A loop methionine, flanked by a second methionine and a lysine, was the landmark of this site on the Spo0A C-terminal domain-containing protein from Erysipelotrichales. Nearby lay a largely polar helical surface bearing two arginines. All structures and binding effects here were computed, and only experiments could confirm them.

Target sequence: MEKEIERKSLYRRVTCELHKIGTPAHIKGHNYLRTAIIKMYEDATYHGNMMKRLYPDVADEYETNVSCVERGIRNAIEVAWSRGNLAILEEIFGNTISYSKTKPTNSEFIAMIVDRLKLEDLE

Starting 90-residue minibinder: NEFFDYLDEFRERFEPHFDDFGDVVDEFERIVADVDWDLDDDDFERVFSELRSIFDRFLDELEDIDRDLAREFDRAADALFDLFFEWFNQ

This is the structural model for those sequences.
Amino acid sequence: MEKEIERKSLYRRVTCELHKIGTPAHIKGHNYLRTAIIKMYEDATYHGNMMKRLYPDVADEYETNVSCVERGIRNAIEVAWSRGNLAILEEIFGNTISYSKTKPTNSEFIAMIVDRLKLEDLE
Amino acid sequence: NEFFDYLDEFRERFEPHFDDFGDVVDEFERIVADVDWDLDDDDFERVFSELRSIFDRFLDELEDIDRDLAREFDRAADALFDLFFEWFNQ
């Protein structure tokens, strides 16, 4: 019961961050990305296990396959990076990734959002 | 073996629709053939994502030409990359 309430709050926090960044809310990749962030937030061992654990676990939840999950997440990040607000992207990623240089990998993007959420928990 | 057999069939079906598709598939085969048994999850994820991105570019090109062919390509590529994933995790 308490974990269900905390997960609903986390779901809203992640959704808010993705909205700020500019990921399109109605594409499948948005849902995959939100779920992936939540899973990694709740279990840090997903980091470094994208292919063996994270993508398969997200794929199982949405009754799809690893290829669709990877592609959906990558496309959502690409849209956000190409059309996103420079100031917001620099706020979130500015000390690790320059906006003007390269799009982060799926793993990097997810980990950065998780770290941001974890830091908010300490404040 | 199942992955490499499917890749050969994939190439034969779609190579005629692109000027440089064969060169990209050749590079794909070299990268995959050079992958050794101690490739970790991060390295495989990077290779998987890079190759998938290249195939997505080809899909975009096909969508401008023939939407039905593009859908066929998309489904076949999904199957190819699912076999690639299964091959790596054996």

Binder helix 3 spanned the site, from D41 against the target's G48–K52 loop to D56 beside target R71 and R74. Binder F44 and F48, with F85 from helix 4, gathered around that methionine, target M51. Each variant was compared with its parent, the best design up to that point.

With S49T+R52S in the binder, predicted affinity fell sharply. In the parent, binder S49 hydrogen-bonded to target E70, while binder R52 bonded to target S67 near the like-charged R71 and R74. The variant could not be placed reliably, so its contacts offered no explanation.

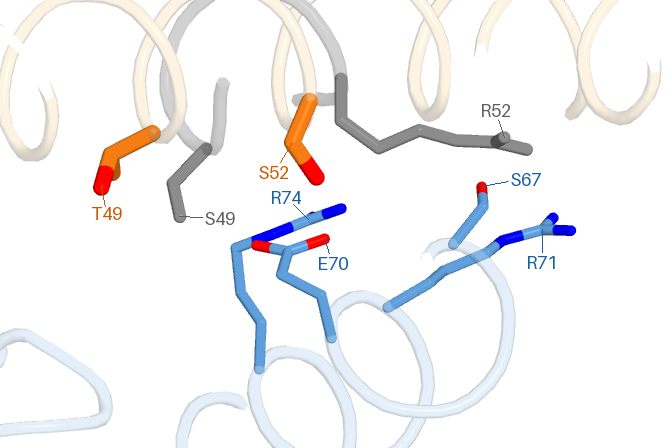
S49T+R52S overlaid on the parent's pose, with old side chains gray, new ones orange and target S67, E70, R71 and R74 blue. The close-ups each come from a single predicted structure, whose polar contacts are dashed; the text counts only contacts that most of the models share.

The predicted change in binding for D78T+F85K+N89F was negligible. On helix 4, K85 kept the phenylalanine's contacts with target M51 and V66 but not P56, and binder F89 settled against target M51 and K52. Binder position 78 stayed peripheral, and D82 lost target N65. Gains and losses may have cancelled, and the parent was retained.

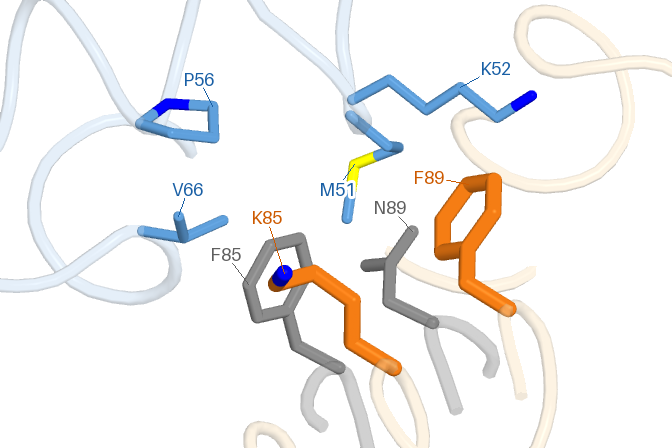
F85K+N89F beside target M51, K52, P56 and V66.

For D41W+F44L, computed affinity showed a steep decline from the parent. Binder D41 had hydrogen-bonded to the backbone of target M50, M51 and K52, and binder F44 had rested on target M51. No dependable complex emerged. Tryptophan cannot mimic a small carboxylate gathering backbone amides, a plausible cause, though the leucine may have contributed.

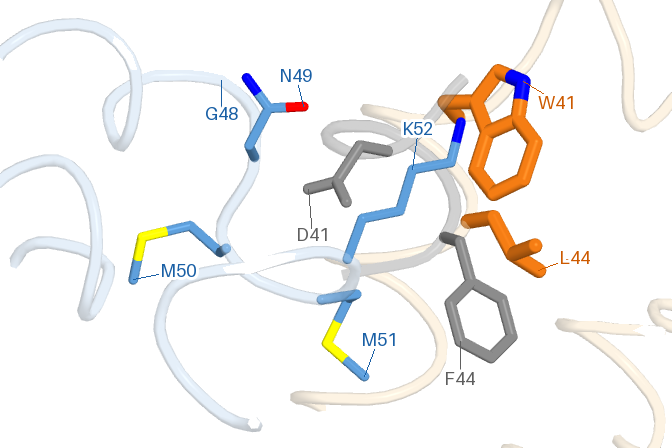
D41W+F44L overlaid on the parent's pose at target G48–K52.

Modelled binding under L39M+D82N was improved. On helix 4, N82 kept the aspartate's hydrogen bond to target N65 and added one to the S67 backbone, perhaps because an amide can donate as well as accept. Binder D78 also gained a bond to target S67, while binder loop position 39 made no lasting contact. Both substitutions were carried forward.

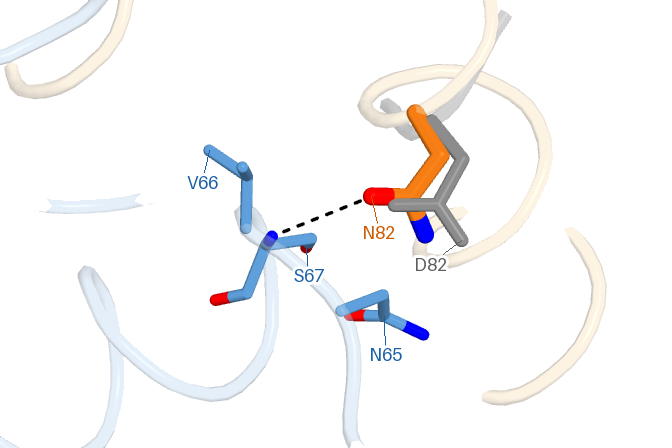
D82N with target N65, V66 and S67.

In silico, R52S+F88Y raised affinity for the target. Binder S52 gave up the arginine's bond to target S67 for one to R74, and binder Y88 lay against target K52 as the phenylalanine had. Removing a positive charge beside target R71 and R74 probably helped, although the two substitutions were not separated. This became the parent.

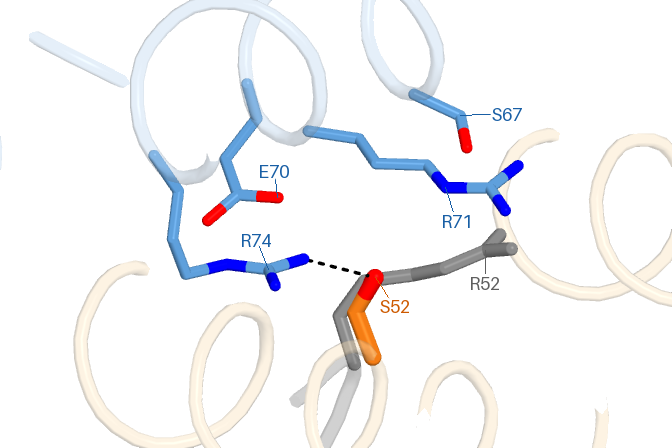
R52S among target S67, E70, R71 and R74.

When the binder carried F48I+D56E, its expected affinity dropped steeply. Binder F48 had packed against target M51, S67 and E70, and binder D56 had formed salt bridges with target R71 and R74. The variant's placement was uncertain. Since glutamate kept the charge, the lost ring or the acid's extra length may have been responsible.

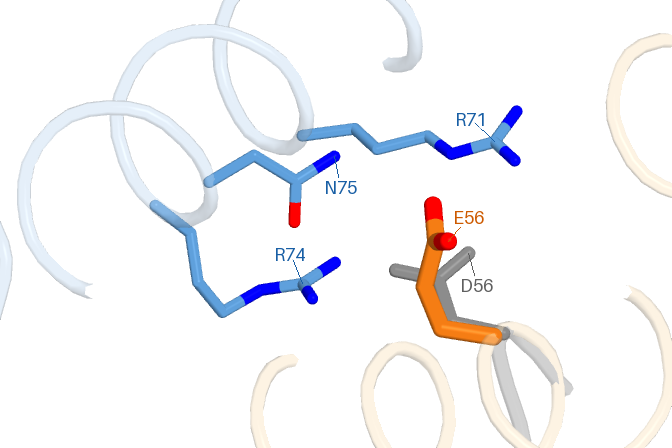
D56E overlaid on the parent's pose near target R71, R74 and N75.

The computed change for E45A+S49T+R57D was a decrease in binding. On helix 3, A45 still touched target M51 but lost the glutamate's contact with M50 and hydrogen bond to Y55. Binder T49 preserved the bond to target E70, and binder position 57 had no stable contact, making the shortened residue 45 the likeliest cause.

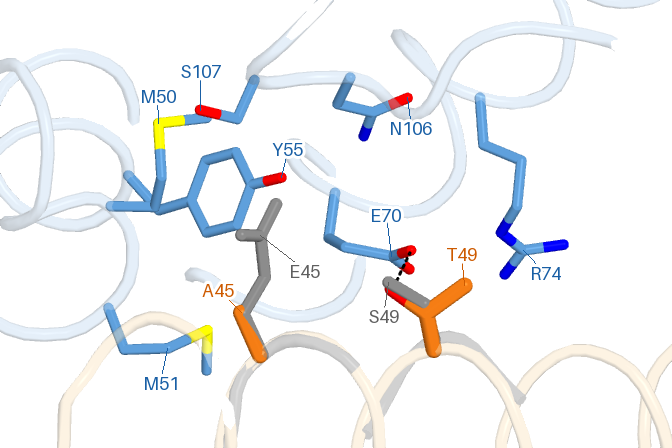
E45A+S49T with target M50, M51, Y55 and E70.

For E12R+D78N+F85A, predicted affinity showed an improvement over the parent. Binder N78 kept the bonds to target N65 and S67, and R12 on binder helix 1 made no persistent contact. Binder A85 surrendered most of the ring's packing, but Y88 now reached target M51 and binder N89 bonded to that methionine's backbone. The smaller residue may have let the end of helix 4 settle closer. All three were kept.

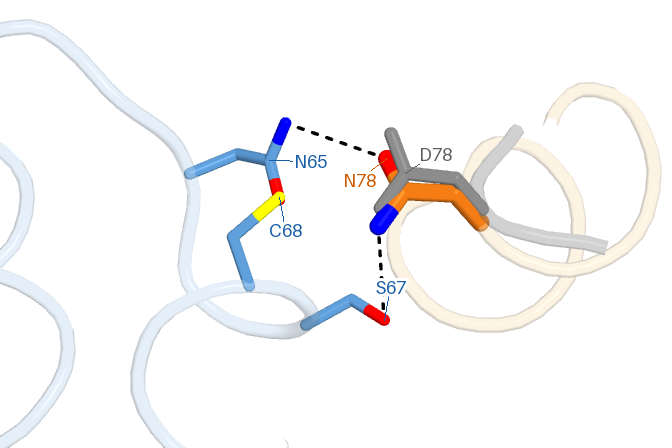
D78N beside target N65, S67 and C68.

Binding under D41Q+F81V was predicted to be severely impaired. Binder Q41 bonded to target N49 and the K52 backbone but lost the backbone bonds to M50 and M51. New contacts, including binder V81 against target S67, did not compensate. A longer, neutral side chain seemed a poor match for the loop, though its effect was not isolated.

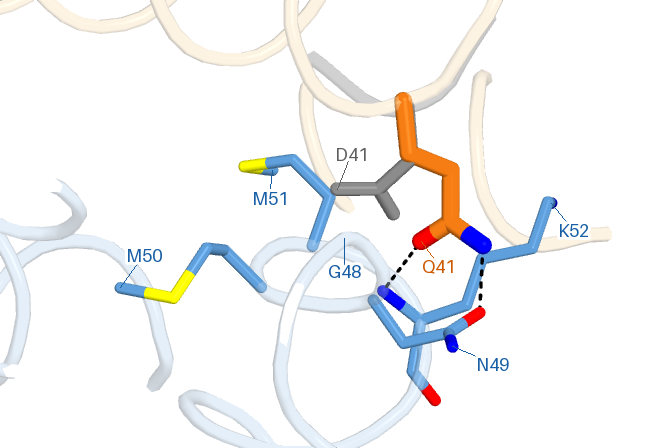
D41Q at target G48, N49, M50, M51 and K52.

In silico, V35M+S49T left affinity essentially unaltered, and the parent stayed. Binder loop position 35 had no regular partner, and T49 maintained the bond to target E70, although binder N82 lost its bonds to target N65 and S67. The binder's T49 and S52, so costly together in the starting design, were tolerated here, suggesting that their surroundings mattered.

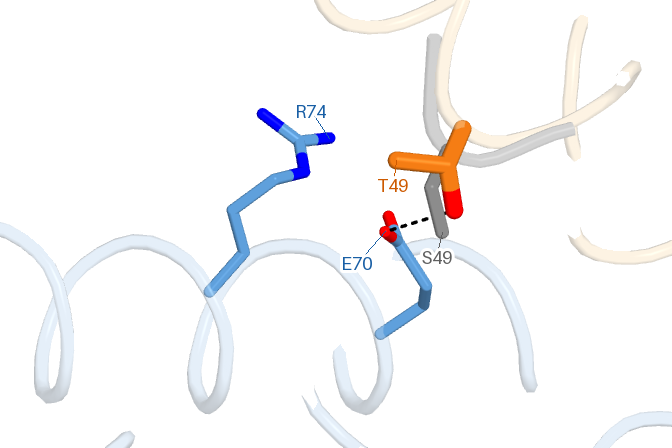
S49T facing target E70 and R74.

With F48V+S49R in the binder, predicted affinity fell a long way, and no credible bound arrangement was found. Valine probably could not span target M51, S67 and E70 as the ring had. Arginine, replacing the serine bonded to target E70, may also have brought too much bulk and positive charge near R74.

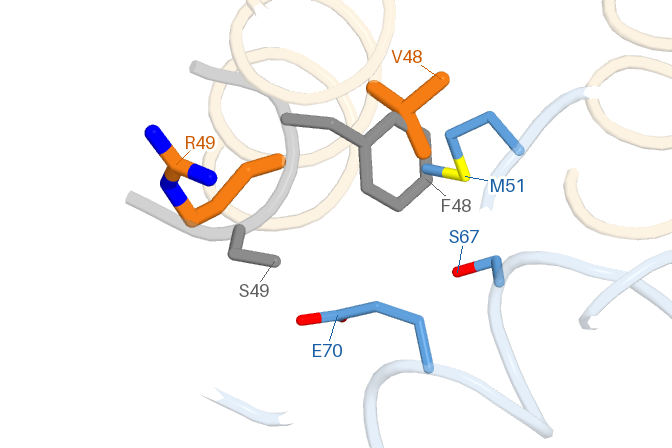
F48V+S49R with target M51, S67 and E70.

The modelled change for D42R+F44L+E45G was a large decrease in binding. Binder R42 only grazed the target, and L44 still met target M51. Binder G45, however, lost the bond to target Y55 and nearly all its packing, while binder F48 and N78 each lost a contact. Glycine may also have loosened helix 3.

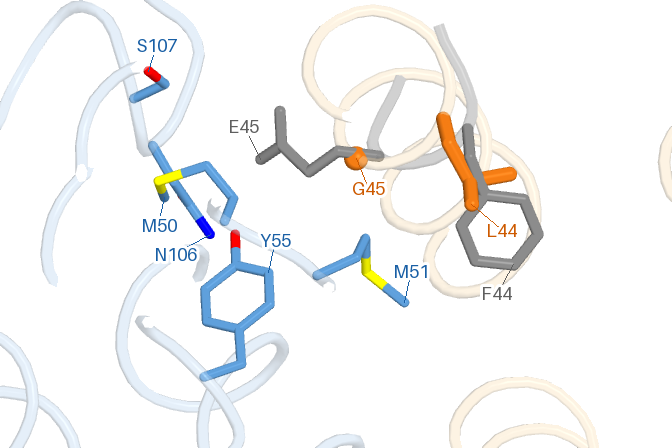
F44L+E45G near target M50, M51 and Y55.

For D41E+F48I+S52N, computed affinity showed a major decline. Binder E41 merely brushed target G48, while binder I48 had no lasting contact and E45 lost target M51 and Y55. Binder N52 switched its hydrogen bond from target R74 to E70, and binder R46 reached target T105 and E108, suggesting a shifted pose. Keeping the charge at binder position 41 did not hold the loop in this combination.

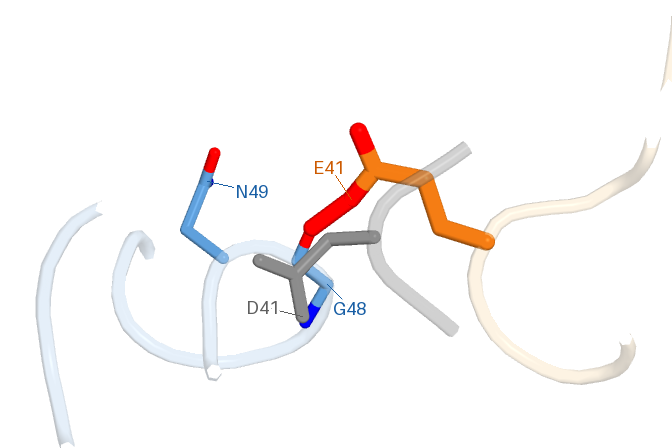
D41E near target G48 and N49, with the parent overlaid on the variant's pose.

Predicted binding under S53H+A85E was greatly impaired. Binder H53 gained a hydrogen bond to target R74, and binder E85 pressed against target M51 and V66, which alanine had scarcely reached. Binder N78 and N82 both lost their bonds to target N65. A carboxylate against those nonpolar side chains may have been costly and disturbed helix 4.

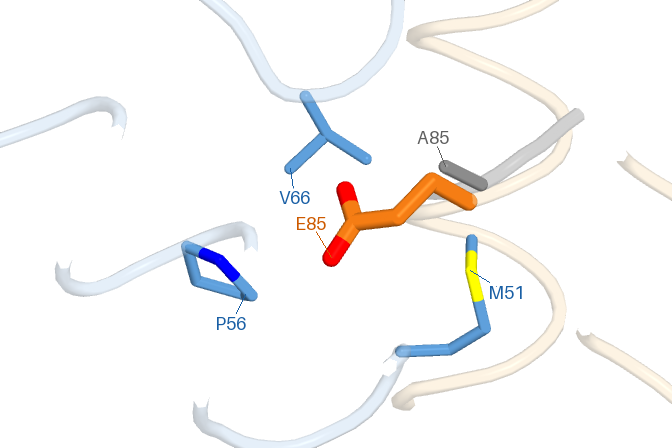
A85E beside target M51, P56 and V66.

In silico, E45I+F48L+N78D lowered affinity drastically, leaving no trustworthy pose. Isoleucine could not reproduce the glutamate's bond to target Y55, and leucine lacked the ring that had lain on M51. Aspartate at binder position 78 had bonded to target N65 and S67 in an earlier parent, so the helix 3 substitutions seemed more suspect.

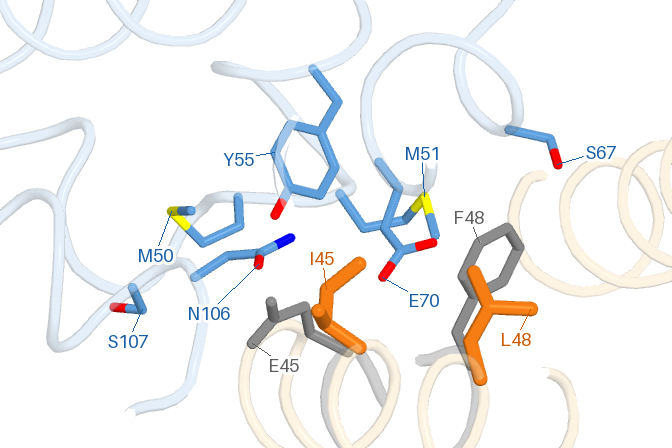
E45I+F48L with target M50, M51, Y55, S67 and E70.

When the binder carried E45S+S49N, its expected affinity fell. Binder S45 only skimmed target M50, M51 and Y55, binder N49 lost the hydrogen bond to target E70, and binder F48 slipped off target S67. Serine was probably too short to replace glutamate, and polarity alone did not preserve either bond.

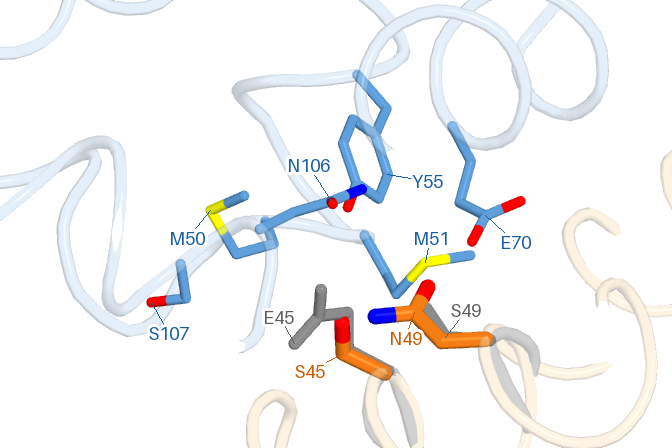
E45S+S49N near target M50, M51, Y55, E70 and N106.

The best design overall carried E12R+L39M+R52S+D78N+D82N+F85A+F88Y. It had a confidently modelled interface and was predicted to bind far better than the start.

Final sequence: NEFFDYLDEFRRRFEPHFDDFGDVVDEFERIVADVDWDMDDDDFERVFSELSSIFDRFLDELEDIDRDLAREFDRAANALFNLFAEWYNQ

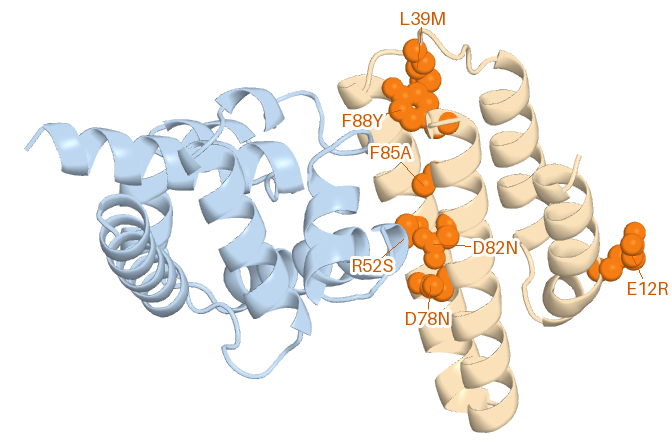
The final complex, with the target pale blue, the binder pale orange and side chains that differ from the start as orange spheres.

At the target's M51 loop, the predictions favored a binder with aspartate at 41 for the backbone, glutamate at 45 reaching target Y55, and phenylalanines at 44 and 48 against the methionine. Every variant that altered one of these fared worse, even with conservative replacements, though always alongside other substitutions.

Along the target's polar surface, they favored small hydroxyl residues at binder 49 and 52 for target E70 and R74, retained aspartates at binder 56 and 74 for the arginines, and asparagines at binder 78 and 82 for target N65 and S67. Alanine at binder 85 accompanied closer contact of Y88 and N89 with the loop. The apparent liabilities were positive charge near target R71 and R74, an acid against target M51 and V66, and smaller aliphatic residues in place of binder F48.